Substitutions in a nanobody against photosystem reaction center subunit H

The target is photosystem reaction center subunit H from a Halobacteriales archaeon, possibly a single domain of it: MTDILAQNLIEKGVMRNDGKEMGTLENITVDLQTGKLESIVVRPKEDIVQSDFEGYDKNSEGNFLVPVGLVESVTDNIMVKDIKELMS

The starting nanobody, numbered sequentially along its chain, is: QVQLQESGGGLVQAGGSLRLSCAASGSIAGIYVVGWYRQAPGKLRELVAAIFRSGYLNYADSVKGRFTISRDNAKNTVYLQMNSLKAEDTAVYYCNADDVRGLPVLQYWGQGTQVTVSS

The two are predicted to dock like this:
Amino acid sequence: MTDILAQNLIEKGVMRNDGKEMGTLENITVDLQTGKLESIVVRPKEDIVQSDFEGYDKNSEGNFLVPVGLVESVTDNIMVKDIKELMS
Amino acid sequence: QVQLQESGGGLVQAGGSLRLSCAASGSIAGIYVVGWYRQAPGKLRELVAAIFRSGYLNYADSVKGRFTISRDNAKNTVYLQMNSLKAEDTAVYYCNADDVRGLPVLQYWGQGTQVTVSS
């Protein structure tokens, strides 16, 4: 069992498993009724190619909302799946 | 738990139209994508169309321009409008939904609805 303090995740880079840079972790959302983590909030990198990141929700500030079920690993970076993999 | 109920299948002549419905109930807040799959006898199940919560749409090449996936959030229902139907569209159509708010990702399936296109 591996535990990570939320503060240690702040400002980590967020990358797709295919090597595409998505941005930087800004925050994490929680469903208050269940207490479950819901999404990571990712601030897009400055020159992001939008077509590479179709399918993810965005909040009103333009940050990506990546469901925690798509987080694959946390190493030097937070590694996330392409959301289009949910179509398989 | 999420339950999916398909409806709207039937027998239709080639060139005709049909609209399938997939009504979702239960704990649906974590559903990020709803898709339609189909399986013809002797063939593998294949993705037909998917609609993501973000509004992103994906279609199989074989149905582009003929099928439209849409949703009515007030009814928690996803629709597949199938136009210009061909004999090759004959299959059992299944609704599928993925809940991605946790690990593992959970998939929910309907029981399927038969679509038969006569020539």
């Amino acid at each position: 069992m591996t535990d990570i303090l939320a503060q240690n995740l702040i400002e980590k880079g967020v990358m797709r498993n295919d090597g595409k840079e998505m941005g930087t972790l800004e925050n994490i959302t929680v469903d208050l009724q269940t207490g479950k983590l819901e999404s990571i909030v990712v601030r897009p990198k400055e020159d992001i190619v939008q077509s590479d990141f179709e399918g993810y929700d965005k909040n009103s500030e333009g940050n990506f909302l990546v469901p925690v079920g798509l987080v694959e690993s946390v190493t030097d970076n937070i590694m996330v799946k392409d959301i289009k993999e949910l179509m398989s | 738990q999420v339950q999916l109920q398909e409806s709207g299948g039937g027998l239709v002549q080639a060139g005709g139209s049909l609209r399938l419905s997939c009504a979702a109930s239960g704990s649906i807040a974590g559903i990020y994508v709803v898709g339609w799959y189909r399986q013809a006898p002797g063939k593998l199940r294949e993705l037909v169309a998917a609609i993501f919560r973000s509004g992103y749409l994906n279609y199989a090449d074989s149905v582009k321009g003929r099928f439209t996936i849409s949703r009515d959030n007030a009814k928690n229902t996803v629709y597949l409008q199938m136009n210009s139907l061909k004999a090759e569209d004959t299959a059992v159509y299944y609704c599928n939904a993925d809940d991605v708010r946790g690990l593992p990702v959970l998939q929910y399936w309907g029981q399927g609805t038969q679509v038969t296109v006569s020539s």

Every structure and binding outcome described here comes from computational prediction, not from measurement.

1. The first candidate pairs S54L with Y56L in CDR2 and is predicted to diminish binding. In the parent, the nanobody's Ser54 makes hydrogen bonds involving the backbone at target Gly55 and Asp57, while its Tyr56 lies against target Glu54, Gly55 and Lys84. Leucine offers neither a hydroxyl nor a flat ring. The candidate cannot be placed reliably on the target, and either substitution could be responsible. The starting design remains the parent.

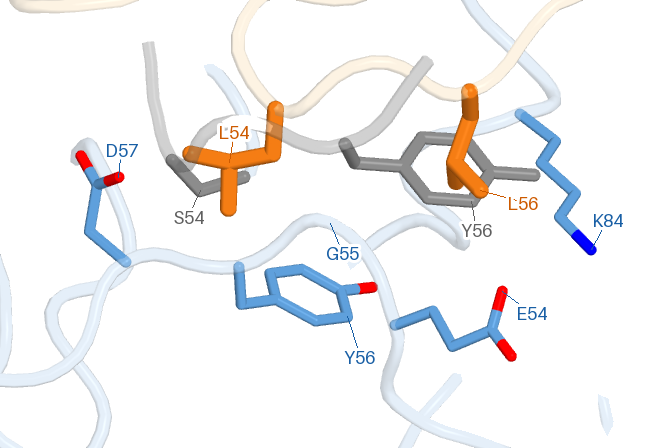
S54L and Y56L are shown by target Glu54, Gly55, Asp57 and Lys84, with old side chains gray, new ones orange and target residues blue. In every panel, a dashed line is a polar contact in that particular model; the discussion ignores those that don't recur across predictions.

2. R53H with S54R is disfavored by the calculation. The parent's Arg53 forms a salt bridge with target Asp57, which a shorter, mostly uncharged histidine is poorly suited to keep. Arginine at 54 puts a positive charge next door, but at the cost of the serine that bonds to the target's backbone. No dependable binding mode emerges, and both substitutions are dropped.

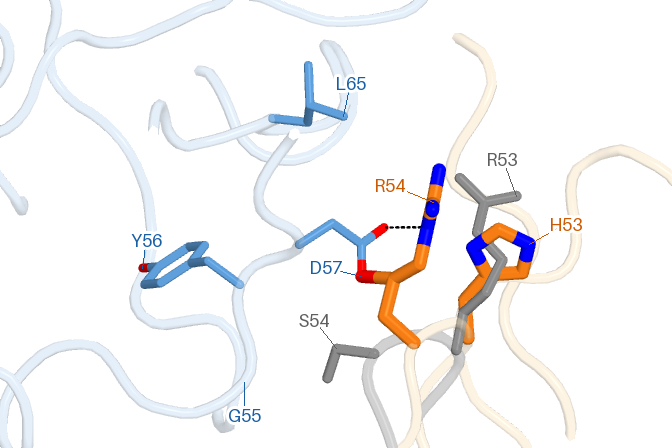
R53H and S54R are shown with target Gly55, Tyr56, Asp57 and Leu65.

3. On its own, Y56A is predicted to be harmful. Alanine removes the ring with which the nanobody covers target Glu54, Gly55 and Lys84, and the model no longer settles on a clear arrangement. Glycine leaves the backbone exposed, so a broad, flat side chain is a plausible partner for this patch. The parent keeps its tyrosine.

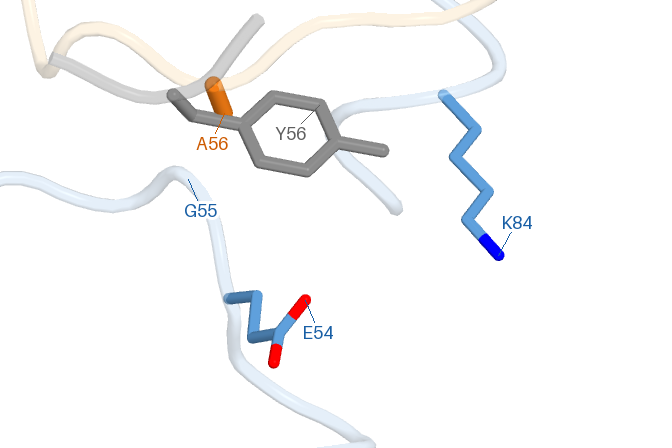
Y56A is shown beside target Glu54, Gly55 and Lys84.

4. The CDR3 substitution R101S is predicted to be harmless, though it brings no gain. Arg101 forms salt bridges with target Asp31 and Glu38, whereas serine only grazes target Val68. Elsewhere, the nanobody's Arg53 settles against target Asp57 and its Val105 leaves target Gly69. The lost bridges apparently add little, as is common for charge pairs exposed to water. The parent is unchanged.

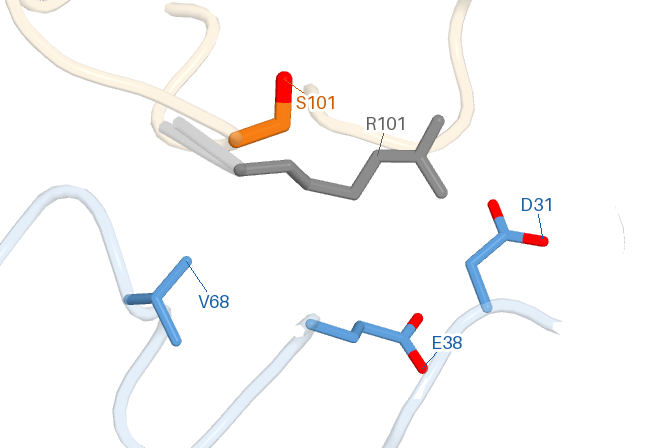
R101S is shown with target Asp31, Glu38 and Val68.

5. Combining F52Y and V100D is computed to be strongly unfavorable. The parent's Phe52, in CDR2, rests on target Ile83, Lys84 and Met87. Its Val100, in CDR3, touches target Pro67 and Leu86 and shares a backbone hydrogen bond with Gly69. Both substitutions bring polar groups to largely nonpolar surfaces, and burying aspartate's charge could be especially costly. With no trustworthy model of the complex, their effects cannot be separated, and neither is kept.

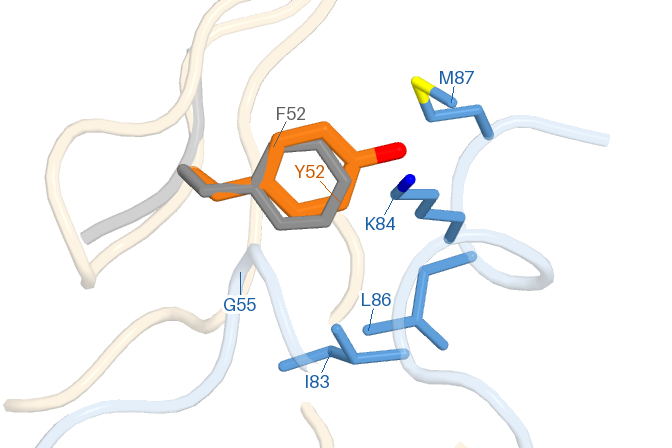
F52Y, laid onto the parent's pose, is shown with target Gly55, Ile83, Lys84, Leu86 and Met87.

6. Y32H, in CDR1, leaves predicted binding about the same. Histidine leans on target Pro67 as tyrosine does, suggesting that either ring can serve this contact. The nanobody's Arg101 loses its bridge to target Asp31 and its close contact with Glu38, and its Val105 leaves target Gly69, all without evident net cost. The starting design continues as the parent.

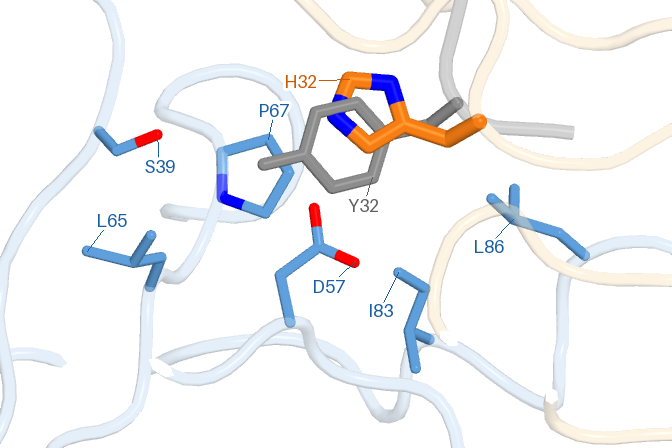
Y32H is shown among target Ser39, Asp57, Pro67, Ile83 and Leu86.

7. Together, Y32F and V100L are predicted to boost binding. Where Tyr32 touches only target Pro67, phenylalanine also reaches Leu70, Ile83 and Leu86. Leu100 keeps target Pro67 and picks up Leu70, but lacks valine's Leu86 contact and backbone bond to Gly69. The nanobody's Leu103 gains target Val68, while its Val33 loses Leu86 and its Phe52 and Tyr56 lose Lys84. The pair probably fits this hydrophobic patch better, although neither substitution can be credited alone. This candidate becomes the parent.

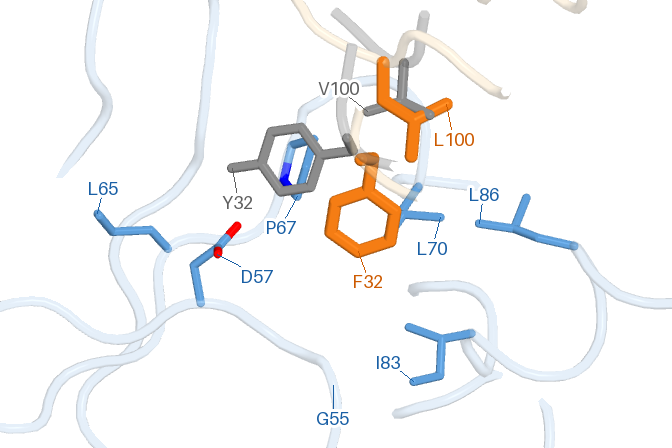
Y32F and V100L are shown with target Pro67, Leu70, Ile83 and Leu86.

8. S54K is predicted to diminish binding sharply. The parent's Ser54 sits close against target Gly55 and Asp57, hydrogen bonding to the Gly55 backbone. Lysine might seem a good match for the nearby aspartate, yet the candidate has no convincing placement. This single change suggests that a snug serine matters more here than a complementary charge, and it is not adopted.

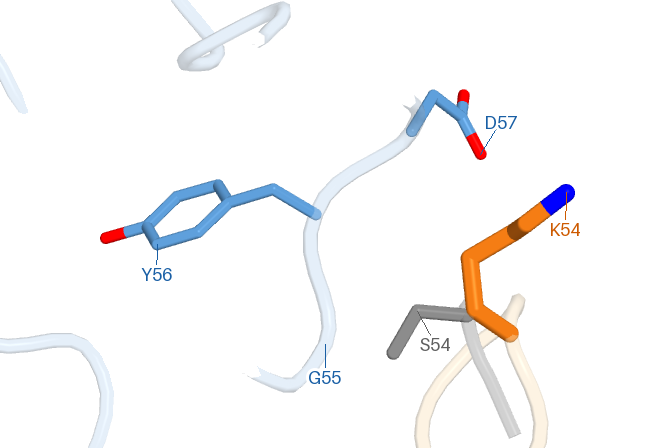
S54K is shown next to target Gly55, Tyr56 and Asp57.

9. The calculation disfavors F52M. Methionine touches target Ile83 and Met87, just as the parent's phenylalanine does, so the contacts do not explain the loss. A rigid ring may fill the space better than a flexible chain of similar hydrophobic character. Phe52 stays.

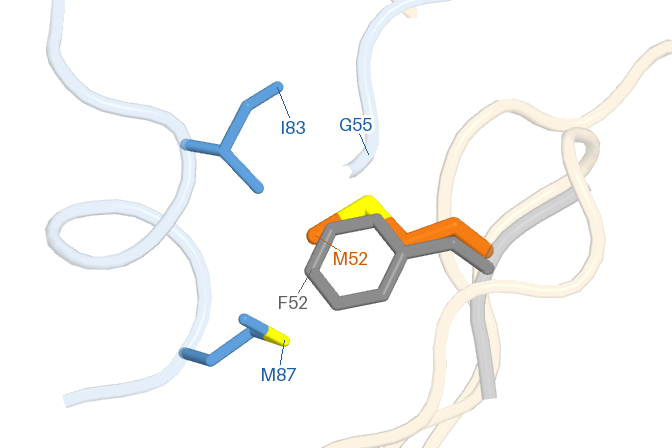
F52M is shown with target Gly55, Ile83 and Met87.

10. A candidate carrying S54E and D98I is predicted to be very harmful. Glutamate replaces the serine bonded to target Gly55 and brings a negative charge close to target Asp57. In CDR3, isoleucine replaces an aspartate that only brushes target Leu86. The complex cannot be modelled with confidence. The earlier results make position 54 the likelier cause, but isoleucine is not tested separately. The parent stands.

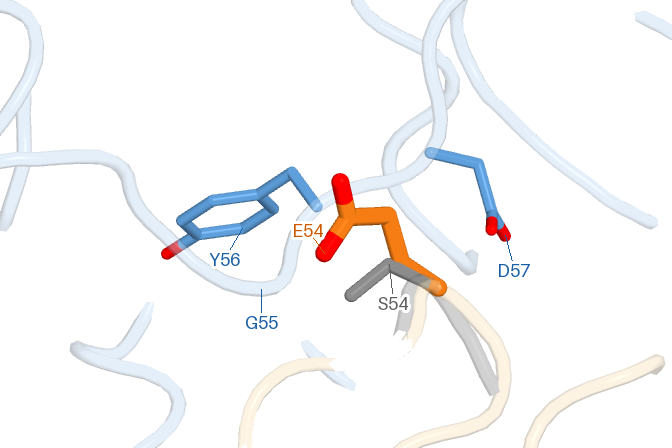
S54E is shown by target Gly55, Tyr56 and Asp57.

11. Q107H, in CDR3, is computed to be favorable. Neither glutamine nor histidine makes a consistent contact with the target. The visible difference is at the nanobody's Leu100, which now also meets target Gly69 and Leu86. The benefit may be indirect, through the way the loop is held, though the contacts do not establish this. The new parent carries Y32F, V100L and Q107H.

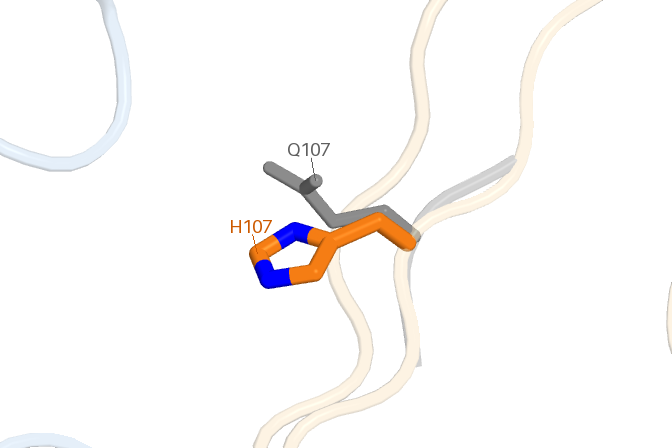
Q107H is shown with no target residue close enough to be drawn.

12. F32Y with R101V is strongly disfavored by the calculation. The restored Tyr32 hydrogen bonds to target Ser39 and touches Asp57, keeping Pro67 and Ile83 but giving up Leu70 and Leu86. Val101 rests against target Glu38, which arginine scarcely reaches in this parent. Target Met87 loses the nanobody's Phe52 and Asn58, and target Ile83 loses its Tyr56; Val33 gains target Leu86 and Met87, and Phe52 gains Lys84. The hydroxyl may draw the ring away from the hydrophobic patch, but valine could also contribute. Both are discarded.

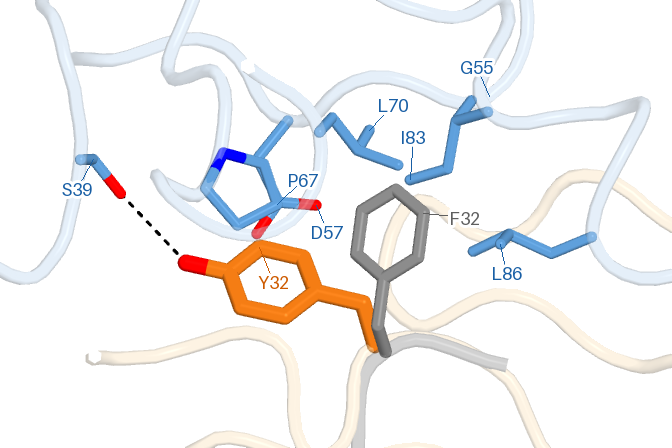
F32Y is shown with target Ser39, Asp57, Pro67, Leu70, Ile83 and Leu86.

13. F52I and L103F are jointly predicted to diminish binding. Ile52 keeps target Ile83 and Met87 and adds Gly55. In CDR3, Phe103 merely skims target Val68, Gly69 and Val71, where leucine sits firmly on Val68. The nanobody's Leu47 gains target Ser88 and its Asn58 bonds to the Met87 backbone, while its Tyr56 leaves target Ile83. Losing the ring at 52 would fit the methionine result, though position 103 may share the blame. The parent is retained.

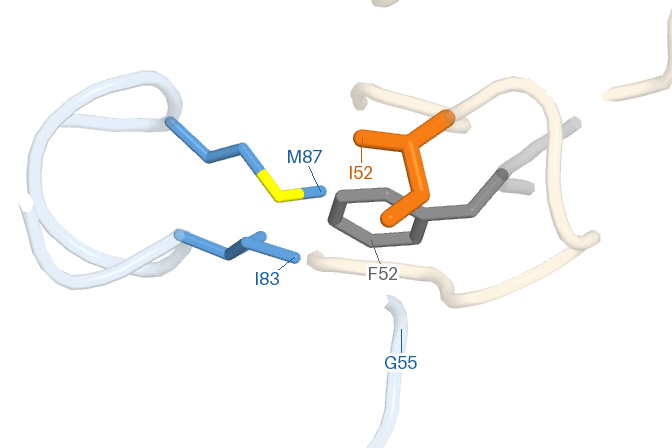
F52I is shown beside target Gly55, Ile83 and Met87.

14. D98L with L103P is predicted to be helpful. Leu98 makes solid contact with target Leu86, which aspartate hardly reaches, while Pro103 gives up target Val68 and has no regular partner. The nanobody's Phe32 trades target Leu70 and Leu86 for target Tyr56, its Phe52 trades Ile83 for Gly55, and its Val33 gains Met87. Replacing a charge beside a hydrophobic residue plausibly helps, and proline may stiffen CDR3, but their shares are unknown. Both join the parent.

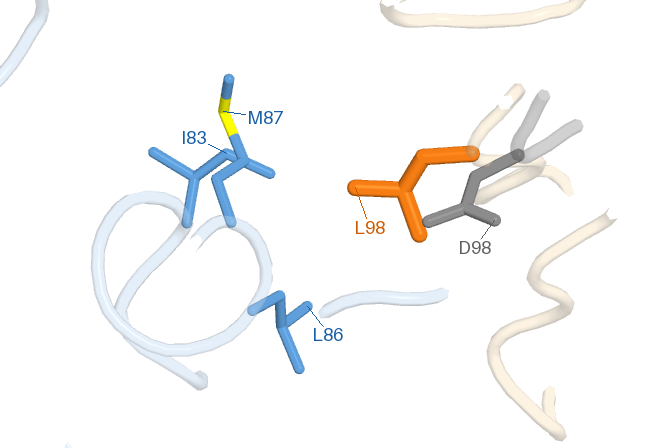
D98L is shown with target Ile83, Leu86 and Met87.

15. F52T is computed to be unfavorable. Threonine still touches target Gly55 and Met87, but the nanobody shifts on the target. Its Phe32 loses target Tyr56 and Ile83, its Val33 moves from Met87 to Ile83, and its Ala50 and Leu47 gain Met87 and Ser88, respectively. The smaller side chain may leave room that the interface fills only by rearranging. The parent keeps phenylalanine.

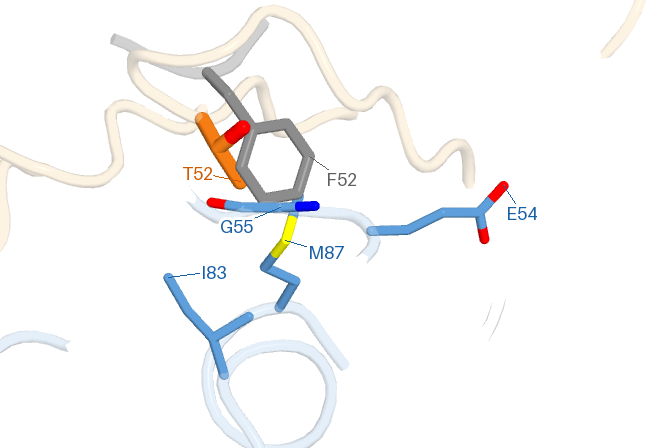
F52T is shown with target Glu54, Gly55, Ile83 and Met87.

16. Y56R is predicted to be harmful. The nanobody's Tyr56 lies against target Glu54 and Gly55 and hydrogen bonds to Glu54. Arginine keeps both partners and turns that bond into a salt bridge, so the contacts alone would not suggest a loss. The charge pair may not repay the removal of a rigid aromatic face, which alanine and leucine also lack. Tyrosine is retained.

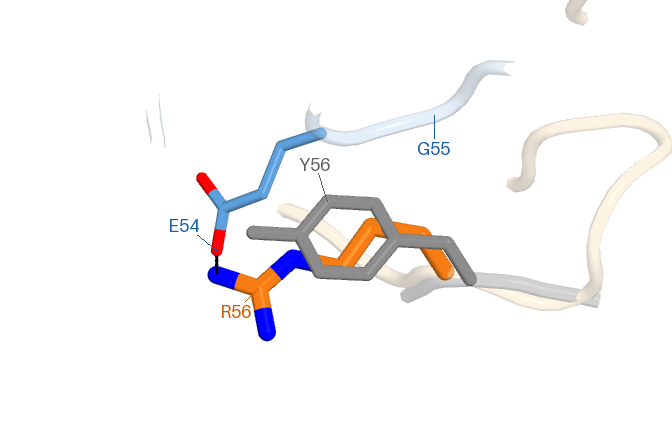
Y56R is shown next to target Glu54 and Gly55.

17. S54T with L98F is predicted to diminish binding greatly. Threonine preserves the bond to the target's Gly55 backbone and the Asp57 contact while lying closer against Gly55, and Phe98 extends from target Leu86 to Met87. However, the nanobody's Arg53 loses its salt bridge to target Asp57, and its Phe52 moves from Met87 to Ile83, while its Tyr56 gains a hydrogen bond to target Lys84. Added bulk at either position may displace these neighbors. Neither substitution is carried forward.

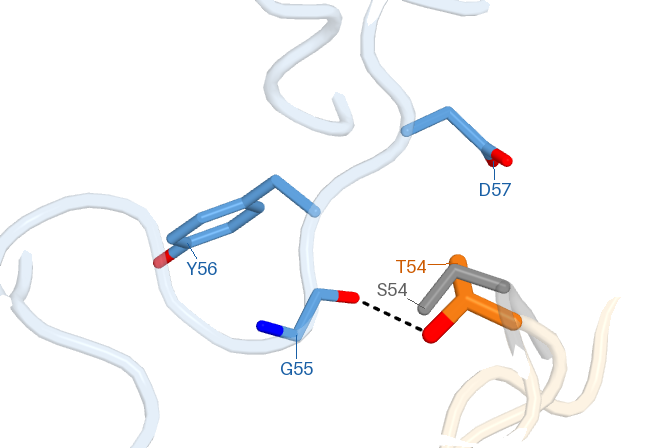
S54T is shown by target Gly55, Tyr56 and Asp57.

The best design overall is candidate 14, carrying Y32F, D98L, V100L, L103P and Q107H. It is predicted to bind far better than the starting nanobody, with moderate confidence in the modelled interface. Its sequence is: QVQLQESGGGLVQAGGSLRLSCAASGSIAGIFVVGWYRQAPGKLRELVAAIFRSGYLNYADSVKGRFTISRDNAKNTVYLQMNSLKAEDTAVYYCNALDLRGPPVLHYWGQGTQVTVSS

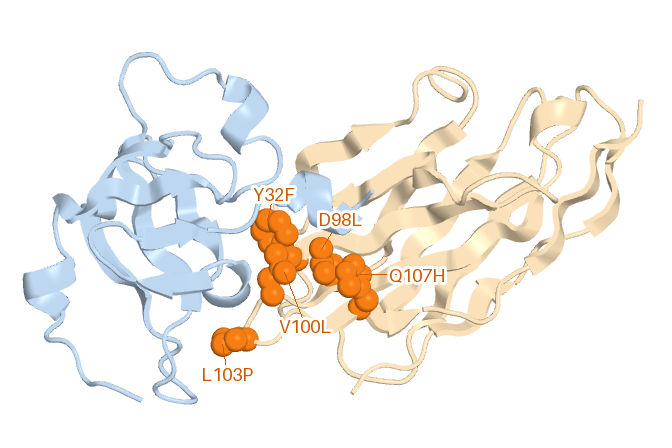
The final complex is shown with the target pale blue, the nanobody pale orange and the side chains that differ from the start as orange spheres.

The predictions favor nonpolar side chains against the target's Pro67, Leu70, Ile83, Leu86 and Met87. The nanobody's Phe32 covers Pro67, Ile83 and target Tyr56, its Leu100 meets Pro67 and Leu70 with a backbone bond to Gly69, and its Leu98 and Val105 meet Leu86. Its Val33, Tyr37, Leu47 and Phe52 surround target Met87, with Tyr37 also bonding to that residue's backbone. Phenylalanine is preferred over every alternative tried at position 52.

At the target's Glu54 to Asp57 loop, the predictions favor the original CDR2 residues: Arg53 for the salt bridge to Asp57, a small Ser54 for the hydrogen bond to the Gly55 backbone, and an aromatic Tyr56 over Glu54 and Gly55. The salt bridges of the nanobody's Arg101 appear dispensable, while its His107 and Pro103 belong to the favored design without steadily touching the target.

The calculations argue against enlarging position 54 or removing the rings at 52 and 56. Less certainly, because these were tested in pairs, they also argue against polar groups facing the hydrophobic patch and a bulkier residue at 98. A new hydrogen bond or salt bridge is not enough on its own to improve predicted binding to this target.